# Substitutions at the interface between a nanobody and a HigA antidote protein

A loop methionine, flexible and hydrophobic, sat among several phenylalanines at the site studied here. The target was a HigA family addiction module antidote protein from the Terrabacteria group, possibly a single domain of it, and the binder was a nanobody. All structures and binding outcomes were predictions, with no experimental measurements behind them.

Target sequence: MSTERRLSPIHPGKILNEEFLVPMQVSQYRLAKEMGVDATRIHSIVKGKRAITAETALLLGRFFGNSPGFWMGLQSQYDLEVAQDRLSESYPIGTETDRSGWVQAG

Starting nanobody: QVQLQESGGGLVQAGGSLRLSCAASGSISSDNLMGWYRQAPGKEREFVAAINSRGITNYADSVKGRFTISRDNAKNTVYLQMNSLKPEDTAVYYCAVFDVSGRIRTYWGQGTQVTVSS

Predicted structure:
């Protein structure tokens, strides 16, 4: 029935920009200044060229007041999805055997 | 659902002071930012100040040193102390709350008028 491929993995920088910075009207320059980092670091993250490291997650958590784990979680999910796509290209056997009914940990 | 109640606006002479308050009610996670934005006639709404749940503050350059944001976490209330007011501070001031505990959720107040006469 549906044969659509899964959408491309969403880099955490897209979430940072579209869900946090834009609605709050915080520029990338302002964020970098308040974090004490170079503006090119924030720009690279937003463009999907740089990962959110644990250090960056701590700084983002300090600025927004949320858990650094939220940011690390976004990065971890992105990394898993990228690796899954890469693995599927290398080992296409089994892509048809996904039983969607797998029990997931709660 | 979050409801915001602003107060404290009014007419004031240049050089004077006002204190804005905004009380948030309803279900808000402890991970939130509260802030103030303003919109003068014919202009885009602009950022004024924000404070996160841990007390970290951020100010627009145009108000730094004159305005002070603070919050009372027990009351879910944010304040903006505005000193040394100038006619160019005349605007509708909007309270905003950003729930940042996961997927962001944004709530806006109805606005309160601040008018600074020369």
């Amino acid at each position: 029935m549906s044969t659509e491929r899964r959408l491309s993995p969403i880099h955490p920088g897209k979430i940072l920009n579209e869900e946090f910075l834009v609605p709050m009207q915080v520029s990338q320059y302002r964020l970098a200044k308040e974090m004490g980092v170079d503006a090119t670091r924030i720009h690279s993250i937003v463009k999907g060229k740089r990962a959110i490291t644990a250090e960056t997650a701590l700084l983002l958590g300090r600025f927004f007041g949320n858990s650094p784990g939220f940011w690390m979680g976004l990065q971890s999910q992105y990394d898993l999805e990228v690796a899954q796509d890469r693995l599927s290209e290398s080992y296409p056997i089994g892509t048809e055997t996904d039983r969607s009914g797998w029990v997931q940990a709660g | 659902q979050v409801q915001l109640q602003e107060s404290g606006g009014g007419l004031v002479q240049a050089g004077g002071s006002l204190r804005l308050s905004c009380a948030a009610s309803g279900s808000i996670s402890s991970d939130n930012l509260m802030g103030w934005y303003r919109q003068a006639p014919g202009k885009e709404r602009e950022f004024v100040a924000a404070i996160n749940s841990r007390g970290i503050t951020n100010y627009a350059d145009s108000v730094k040193g004159r305005f002070t944001i603070s919050r009372d976490n027990a009351k879910n209330t944010v304040y903006l102390q505005m000193n040394s007011l100038k006619p160019e501070d005349t605007a509708v001031y909007y309270c905003a709350v950003f729930d940042v505990s996961g997927r962001i959720r944004t709530y806006w107040g109805q606005g309160t008028q601040v008018t600074v006469s020369s």

Residues were numbered sequentially along each chain, not by an antibody scheme. All substitutions were in the binder, and each mutant was compared with the template, the best design at that point.

## The CDR2 and CDR3 contact surfaces

In our computational screen, R54K/F98Y was predicted to weaken binding greatly. Binder Arg54 had hydrogen-bonded to the backbone of target Gly61 and rested against Gly65, while binder Phe98 had covered target Met24. The mutant could not be placed reliably on the target. Either the shorter reach of lysine or a new hydroxyl near the methionine may have been responsible.

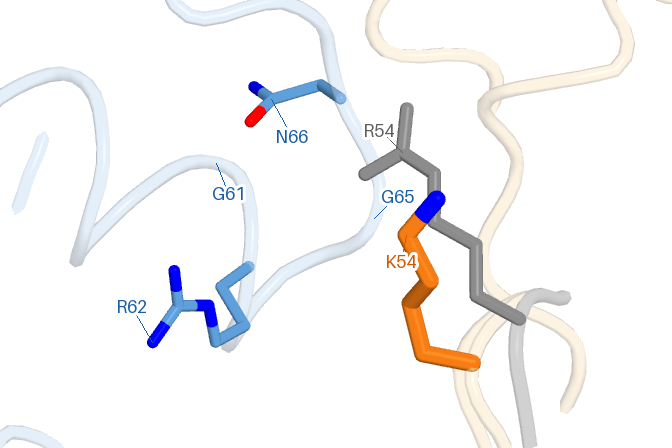
R54K is shown with target Gly61, Arg62, Gly65 and Asn66, with the old side chain gray, the new one orange and the target's residues blue. Throughout, dashed lines are the polar contacts of just the one model drawn; the text counts only contacts that most of the models share.

Given I56T/I104L, the binder was expected to bind better, and this mutant became the template. In CDR2, Thr56 only grazed target Arg62, against which isoleucine had packed. In CDR3, Leu104 kept the contacts with target Glu19, Phe20 and Met24 and added Pro23. The backbone of binder Arg45 also gained a hydrogen bond to target Gln25. Leucine's shape may have suited this largely nonpolar patch, although neither substitution was tested alone.

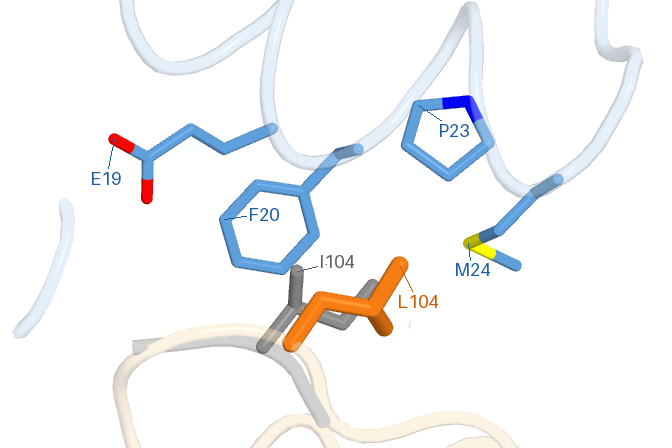
I104L is shown with target Glu19, Phe20, Pro23 and Met24.

After L33F/G102R, the binder was predicted to bind more loosely. Binder Phe33 added target Phe63 to leucine's contacts with Met24 and Phe64, and binder Arg102, like the glycine, hardly reached target Phe20 and Phe70. The hydrogen bond from binder Arg45 was lost, suggesting that added bulk disturbed the fit elsewhere.

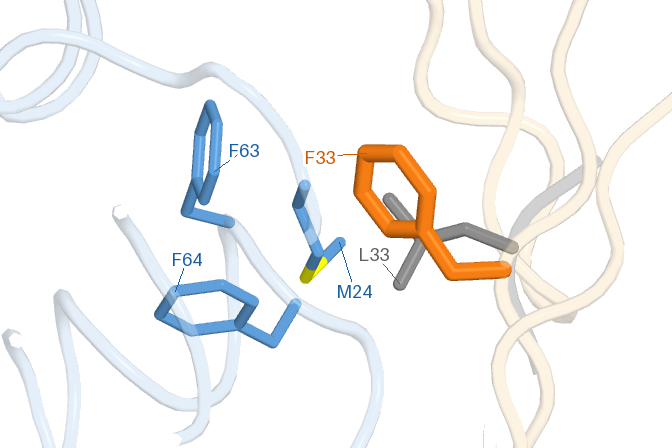
L33F is shown with target Met24, Phe63 and Phe64.

Computed binding strength for R54K/L104F was far lower than for the template. No dependable complex emerged to show what replaced binder Arg54's hydrogen bond or Leu104's packing around target Phe20. Both mutants containing R54K fared badly, which cast suspicion on lysine without excluding crowding by the new ring.

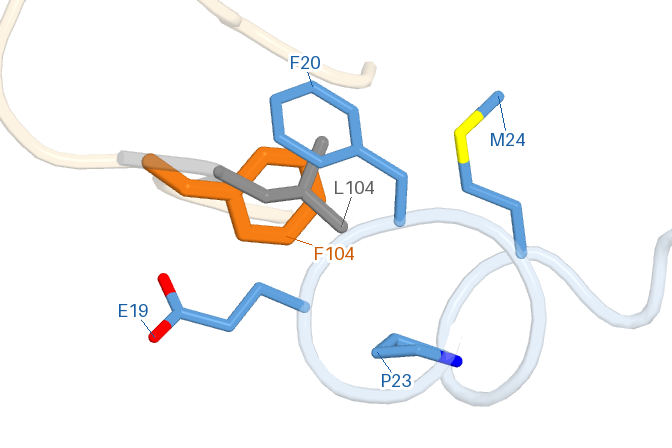
L104F is overlaid on the earlier complex beside target Glu19, Phe20, Pro23 and Met24.

## Backbone contacts and the hydrophobic patch

Once N52T/V100T was made, the modelled interaction was severely undermined, and the binder's position became uncertain. Binder Asn52 had hydrogen-bonded to the backbone of target Arg62 and Phe63, and binder Val100 had lain against target Phe20 and Asn66. Threonine may have been too short for the first role or too polar for the second.

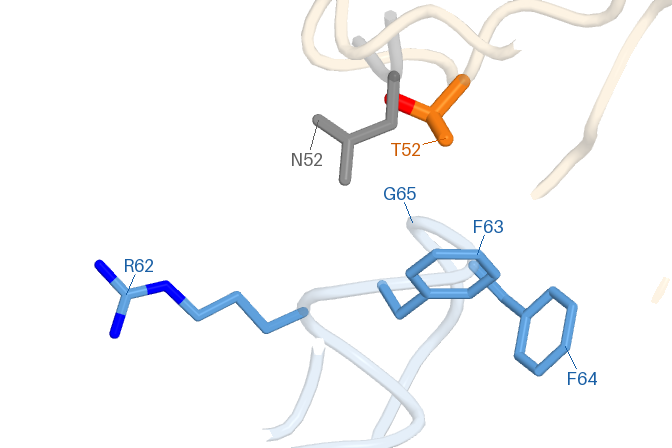
N52T is shown with target Arg62, Phe63, Phe64 and Gly65.

T57G/F98L was predicted to weaken binding sharply, leaving no trustworthy model of the complex. Binder Thr57 had only brushed target Glu34, whereas binder Phe98 had packed against target Met24. Glycine may have loosened CDR2, or leucine may have covered the methionine less well.

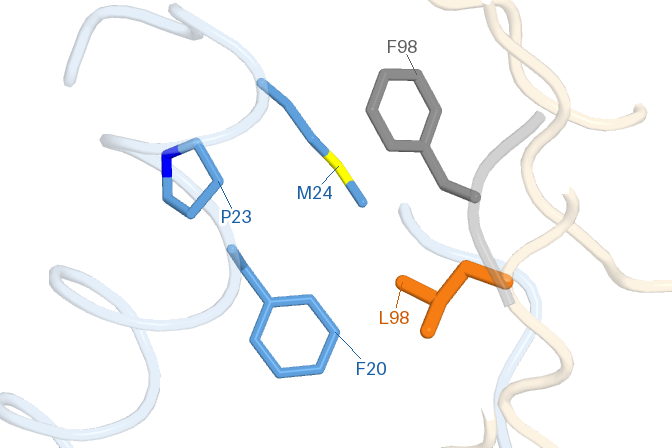
F98L is shown with target Phe20, Pro23 and Met24.

Given S101D/L104I, the binder was expected to bind much worse, and its placement was unresolved. Binder Ser101 had made no lasting contact, while Leu104 had covered the patch around target Phe20. Because the starting design had accommodated Ile104, the aspartate was the likelier cause, though the contacts did not explain why.

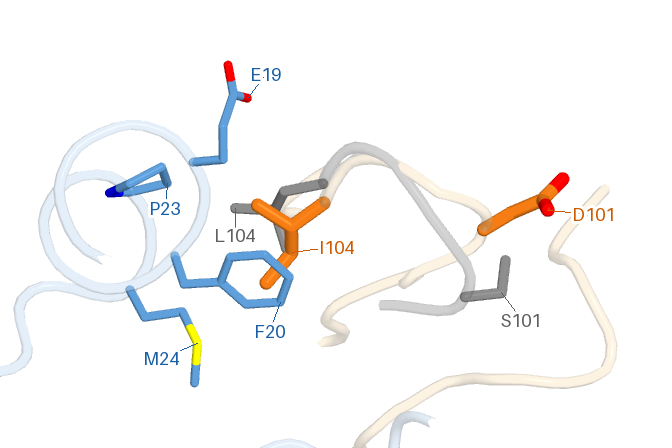
L104I and S101D are shown with target Glu19, Phe20, Pro23 and Met24.

After N52R/S53I, predicted binding was far looser, with no well-defined arrangement on the target. Binder Ser53 had scarcely met target Gly65, but binder Asn52 had fitted closely against the adjoining target backbone. A long, charged arginine plausibly could not reproduce the small amide's hydrogen bonds.

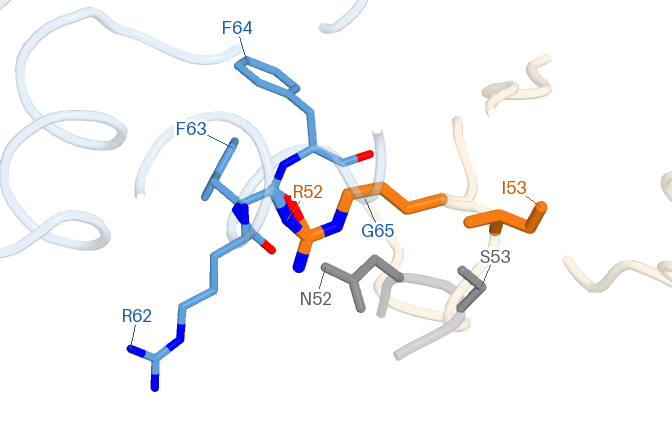
N52R and S53I are shown with target Arg62, Phe63, Phe64 and Gly65.

Computed binding strength for L33I/V100I was lower than for the template. Binder Ile33 retained target Met24 and Phe64. Binder Ile100 reached target Phe64 but lost the backbone hydrogen bond to Asn66, and binder Leu104 lost target Phe20 and Met24. Target Arg30 gained a salt bridge with binder Asp61, but parted from binder Phe47 and lay near the like charge of binder Lys64. The larger residue at position 100 may have displaced CDR3.

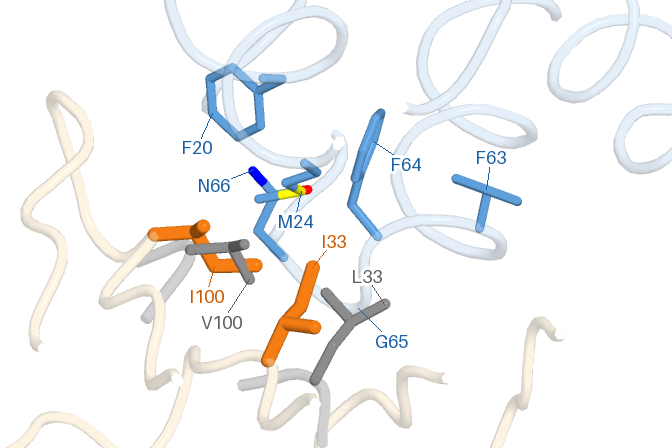
V100I and L33I are shown with target Phe20, Met24, Phe64 and Asn66.

## The charged rim at target Arg30 and Glu19

Once L33I/N58M was made, the modelled interaction was strengthened, and both substitutions were carried forward. Binder Ile33 again kept leucine's contacts. Binder Met58 retained asparagine's contacts with target Glu34 and Phe63 and added Arg30, which lost its contact with binder Phe47. Methionine probably suited the aromatic ring and the aliphatic stems of the charged residues, although its effect was not isolated.

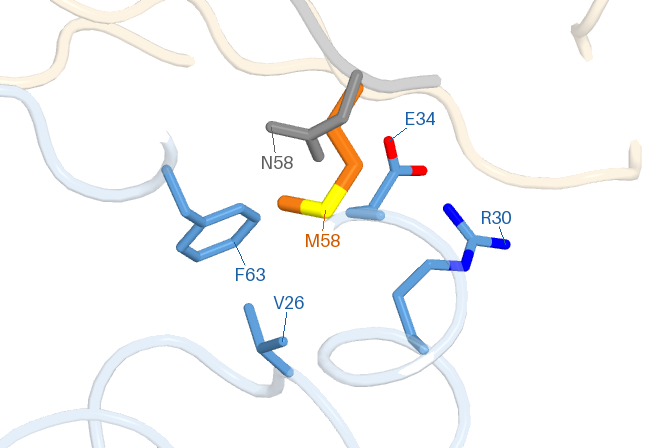
N58M is shown with target Val26, Arg30, Glu34 and Phe63.

In the screen, T56I/F98K was predicted to strengthen binding, and it became the template. Where binder Phe98 had covered target Met24, Lys98 lay along target Glu19, forming a salt bridge and a hydrogen bond to its backbone. Binder position 56 exchanged a marginal contact with target Arg62 for packing against Phe63.

The whole binder shifted. Its Tyr37 moved its hydrogen bond from the backbone of target Met24 to that of Pro23, its Phe47 settled on target Met24 and Gln25, and its Ile33 left target Phe64. Unlike the tyrosine and leucine tried earlier, lysine offered a complementary charge, which may have favored this arrangement.

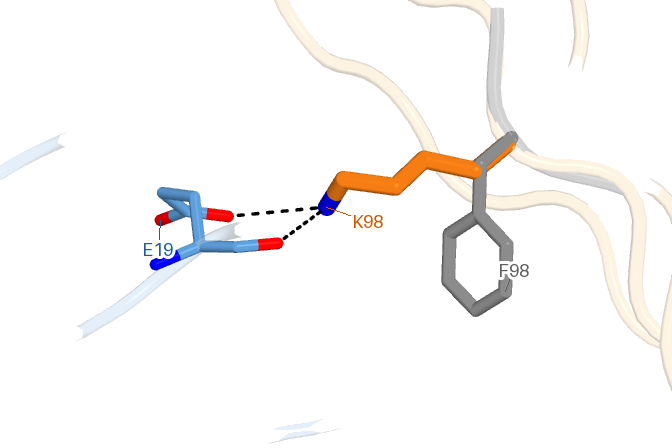
F98K is shown beside target Glu19, with the two binders superimposed.

## The loops around target Asn66 and Val26

Given D31Q/G102W, the binder was expected to bind about as well as before, so the template was retained. In CDR1, Gln31 kept the contact with target Asn66 and added a hydrogen bond to the backbone of Ser67. Binder Trp102, despite its size, only skimmed target Phe70, as glycine had. Binder Arg54 lost target Gly61 and Gly65, perhaps offsetting the new bond.

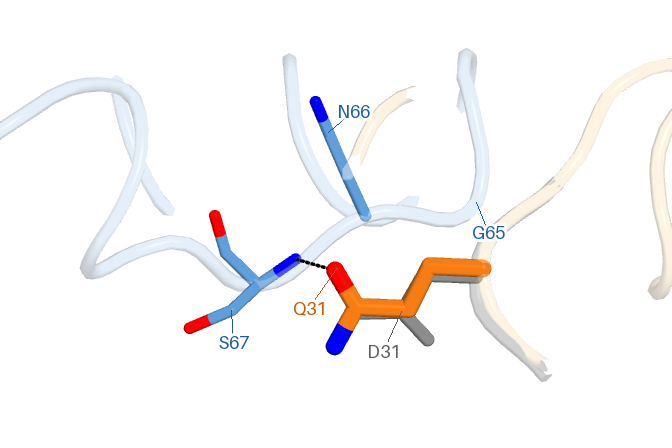
D31Q is shown with target Gly65, Asn66 and Ser67.

After N52V/M58E, the binder was predicted to bind more loosely. Binder Val52 still touched target Phe64 but could not supply asparagine's hydrogen bond to the Phe63 backbone. Binder Glu58 kept target Val26 and formed a salt bridge with Arg30, but gave up methionine's contacts with Met24 and Phe63. The new charge pair apparently did not repay these losses.

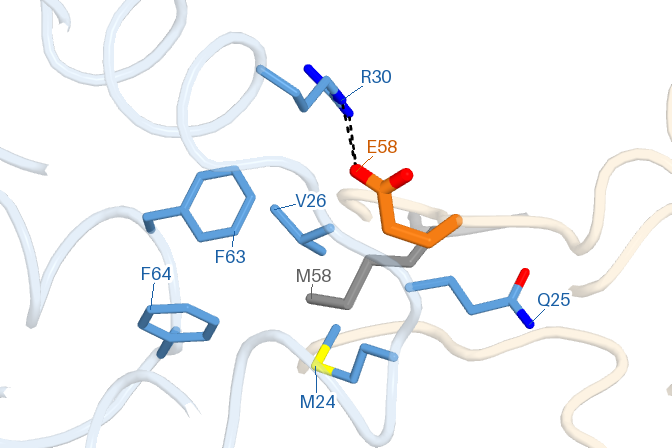
M58E is shown with target Met24, Val26, Arg30 and Phe63.

Computed binding strength for M58N/V100T fell below that of the template. Binder Asn58 hydrogen-bonded to target Arg30 and the backbone of Met24 and Gln25, but of methionine's packing partners it kept only Val26. Binder Thr100 reproduced valine's contacts, and Arg54 lost its bond to target Gly61. Polar groups must shed water to bind, so the added hydrogen bonds may have been worth less than the nonpolar contact they replaced.

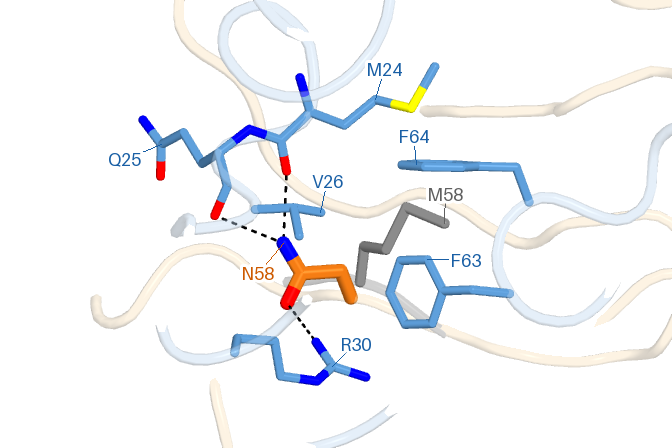
M58N is shown with target Met24, Gln25, Val26 and Arg30.

Once S53I/I56T was made, the modelled interaction was strengthened, giving a new template. Binder Ile53 rested on target Gly65, which serine had hardly reached, and binder Thr56 kept isoleucine's contact with target Phe63. Binder Asp31 gained a hydrogen bond to the backbone of target Ser67, while binder Arg54 left target Gly65. Isoleucine may have filled the space over the glycine. Its acceptance here also pointed to N52R as the problem in N52R/S53I, although the templates differed.

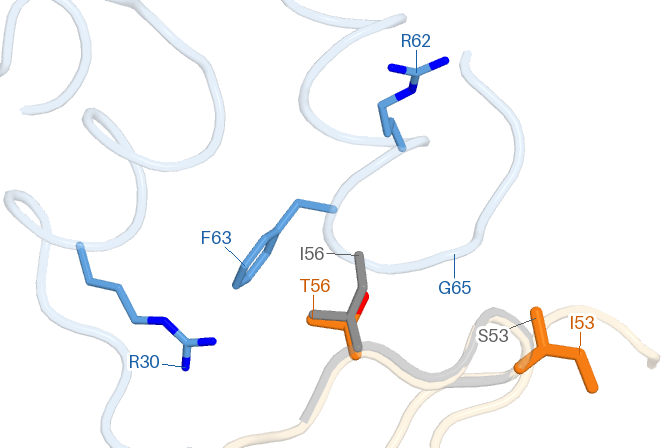
I56T and S53I are shown with target Arg30, Arg62, Phe63 and Gly65.

D31I/V100T was predicted to weaken binding greatly. Binder Ile31 lost aspartate's contacts with target Asn66 and Ser67. Binder Thr100 added target Phe70 and still hydrogen-bonded to Asn66, but no longer through its own backbone, and binder Lys98 shifted its packing from target Glu19 to Phe20. A poorer hold on the Asn66 loop was a plausible cause.

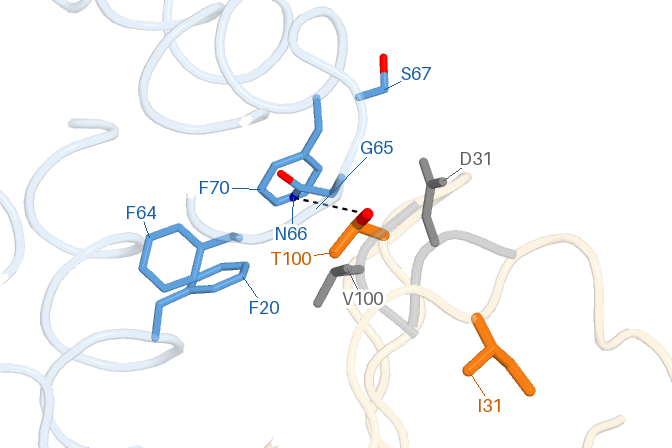
V100T and D31I are shown with target Phe20, Asn66, Ser67 and Phe70.

Given T57S/L104V, the binder was expected to bind much worse. Binder Ser57 lost the backbone hydrogen bond that threonine had made to target Arg30. Binder Val104 kept target Glu19 and Phe70 but no longer reached Phe20, and binder Val100 lost its backbone bond to target Asn66. Trimming these side chains apparently loosened both CDR2 and CDR3.

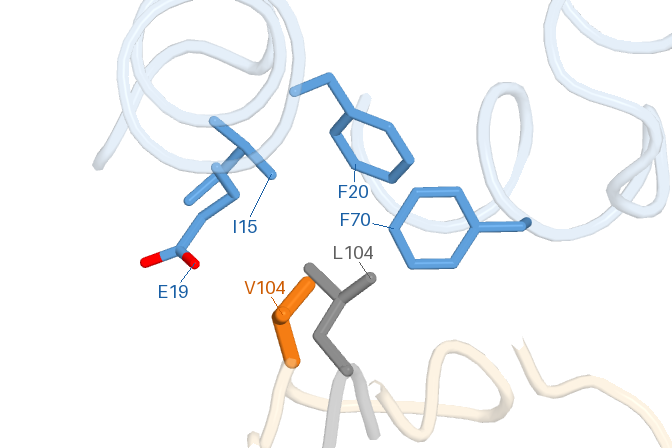
L104V is shown with target Ile15, Glu19, Phe20 and Phe70.

## The interface as a whole

The best design was the template obtained with S53I/I56T, which differed from the start by L33I/S53I/I56T/N58M/F98K/I104L. It was predicted to bind far better than the starting nanobody, and its interface was modelled with confidence.

Final nanobody: QVQLQESGGGLVQAGGSLRLSCAASGSISSDNIMGWYRQAPGKEREFVAAINIRGTTMYADSVKGRFTISRDNAKNTVYLQMNSLKPEDTAVYYCAVKDVSGRLRTYWGQGTQVTVSS

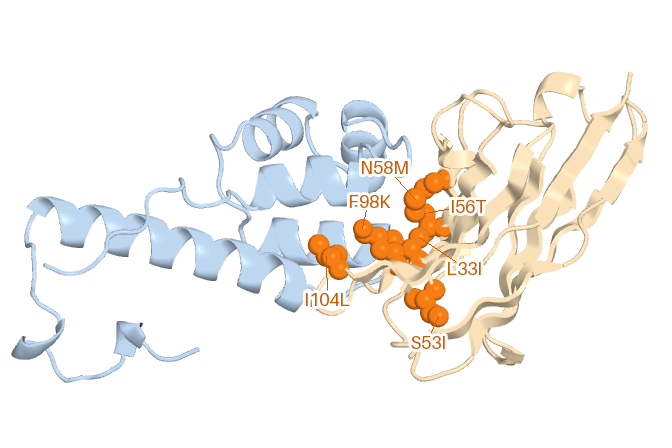
The final complex is shown with the target pale blue, the binder pale orange and the side chains that differ from the start as orange spheres.

The predictions favored nonpolar cover for the target's Met24 loop, supplied by binder Ile33, Phe47, Ala50 and Met58, and medium-sized aliphatic residues, Val100 and Leu104, against target Phe20. Binder Ile53 covered target Gly65, while position 56 accepted either threonine or isoleucine. Around this core, they favored a positive residue at binder position 98 facing target Glu19, hydrogen bonds to the target backbone from binder Asp31, Tyr37 and Asn52, and bonds from the backbones of binder Thr57 and Val100 to target Arg30 and Asn66, respectively.

Because substitutions came in pairs, the evidence against any one was indirect. Within that limit, the predictions favored keeping binder Asn52, Arg54, Thr57 and Val100, and avoiding a hydrophobic residue at position 31, a polar one at 58, an aromatic ring at 33, and either a shorter or an aromatic side chain at 104.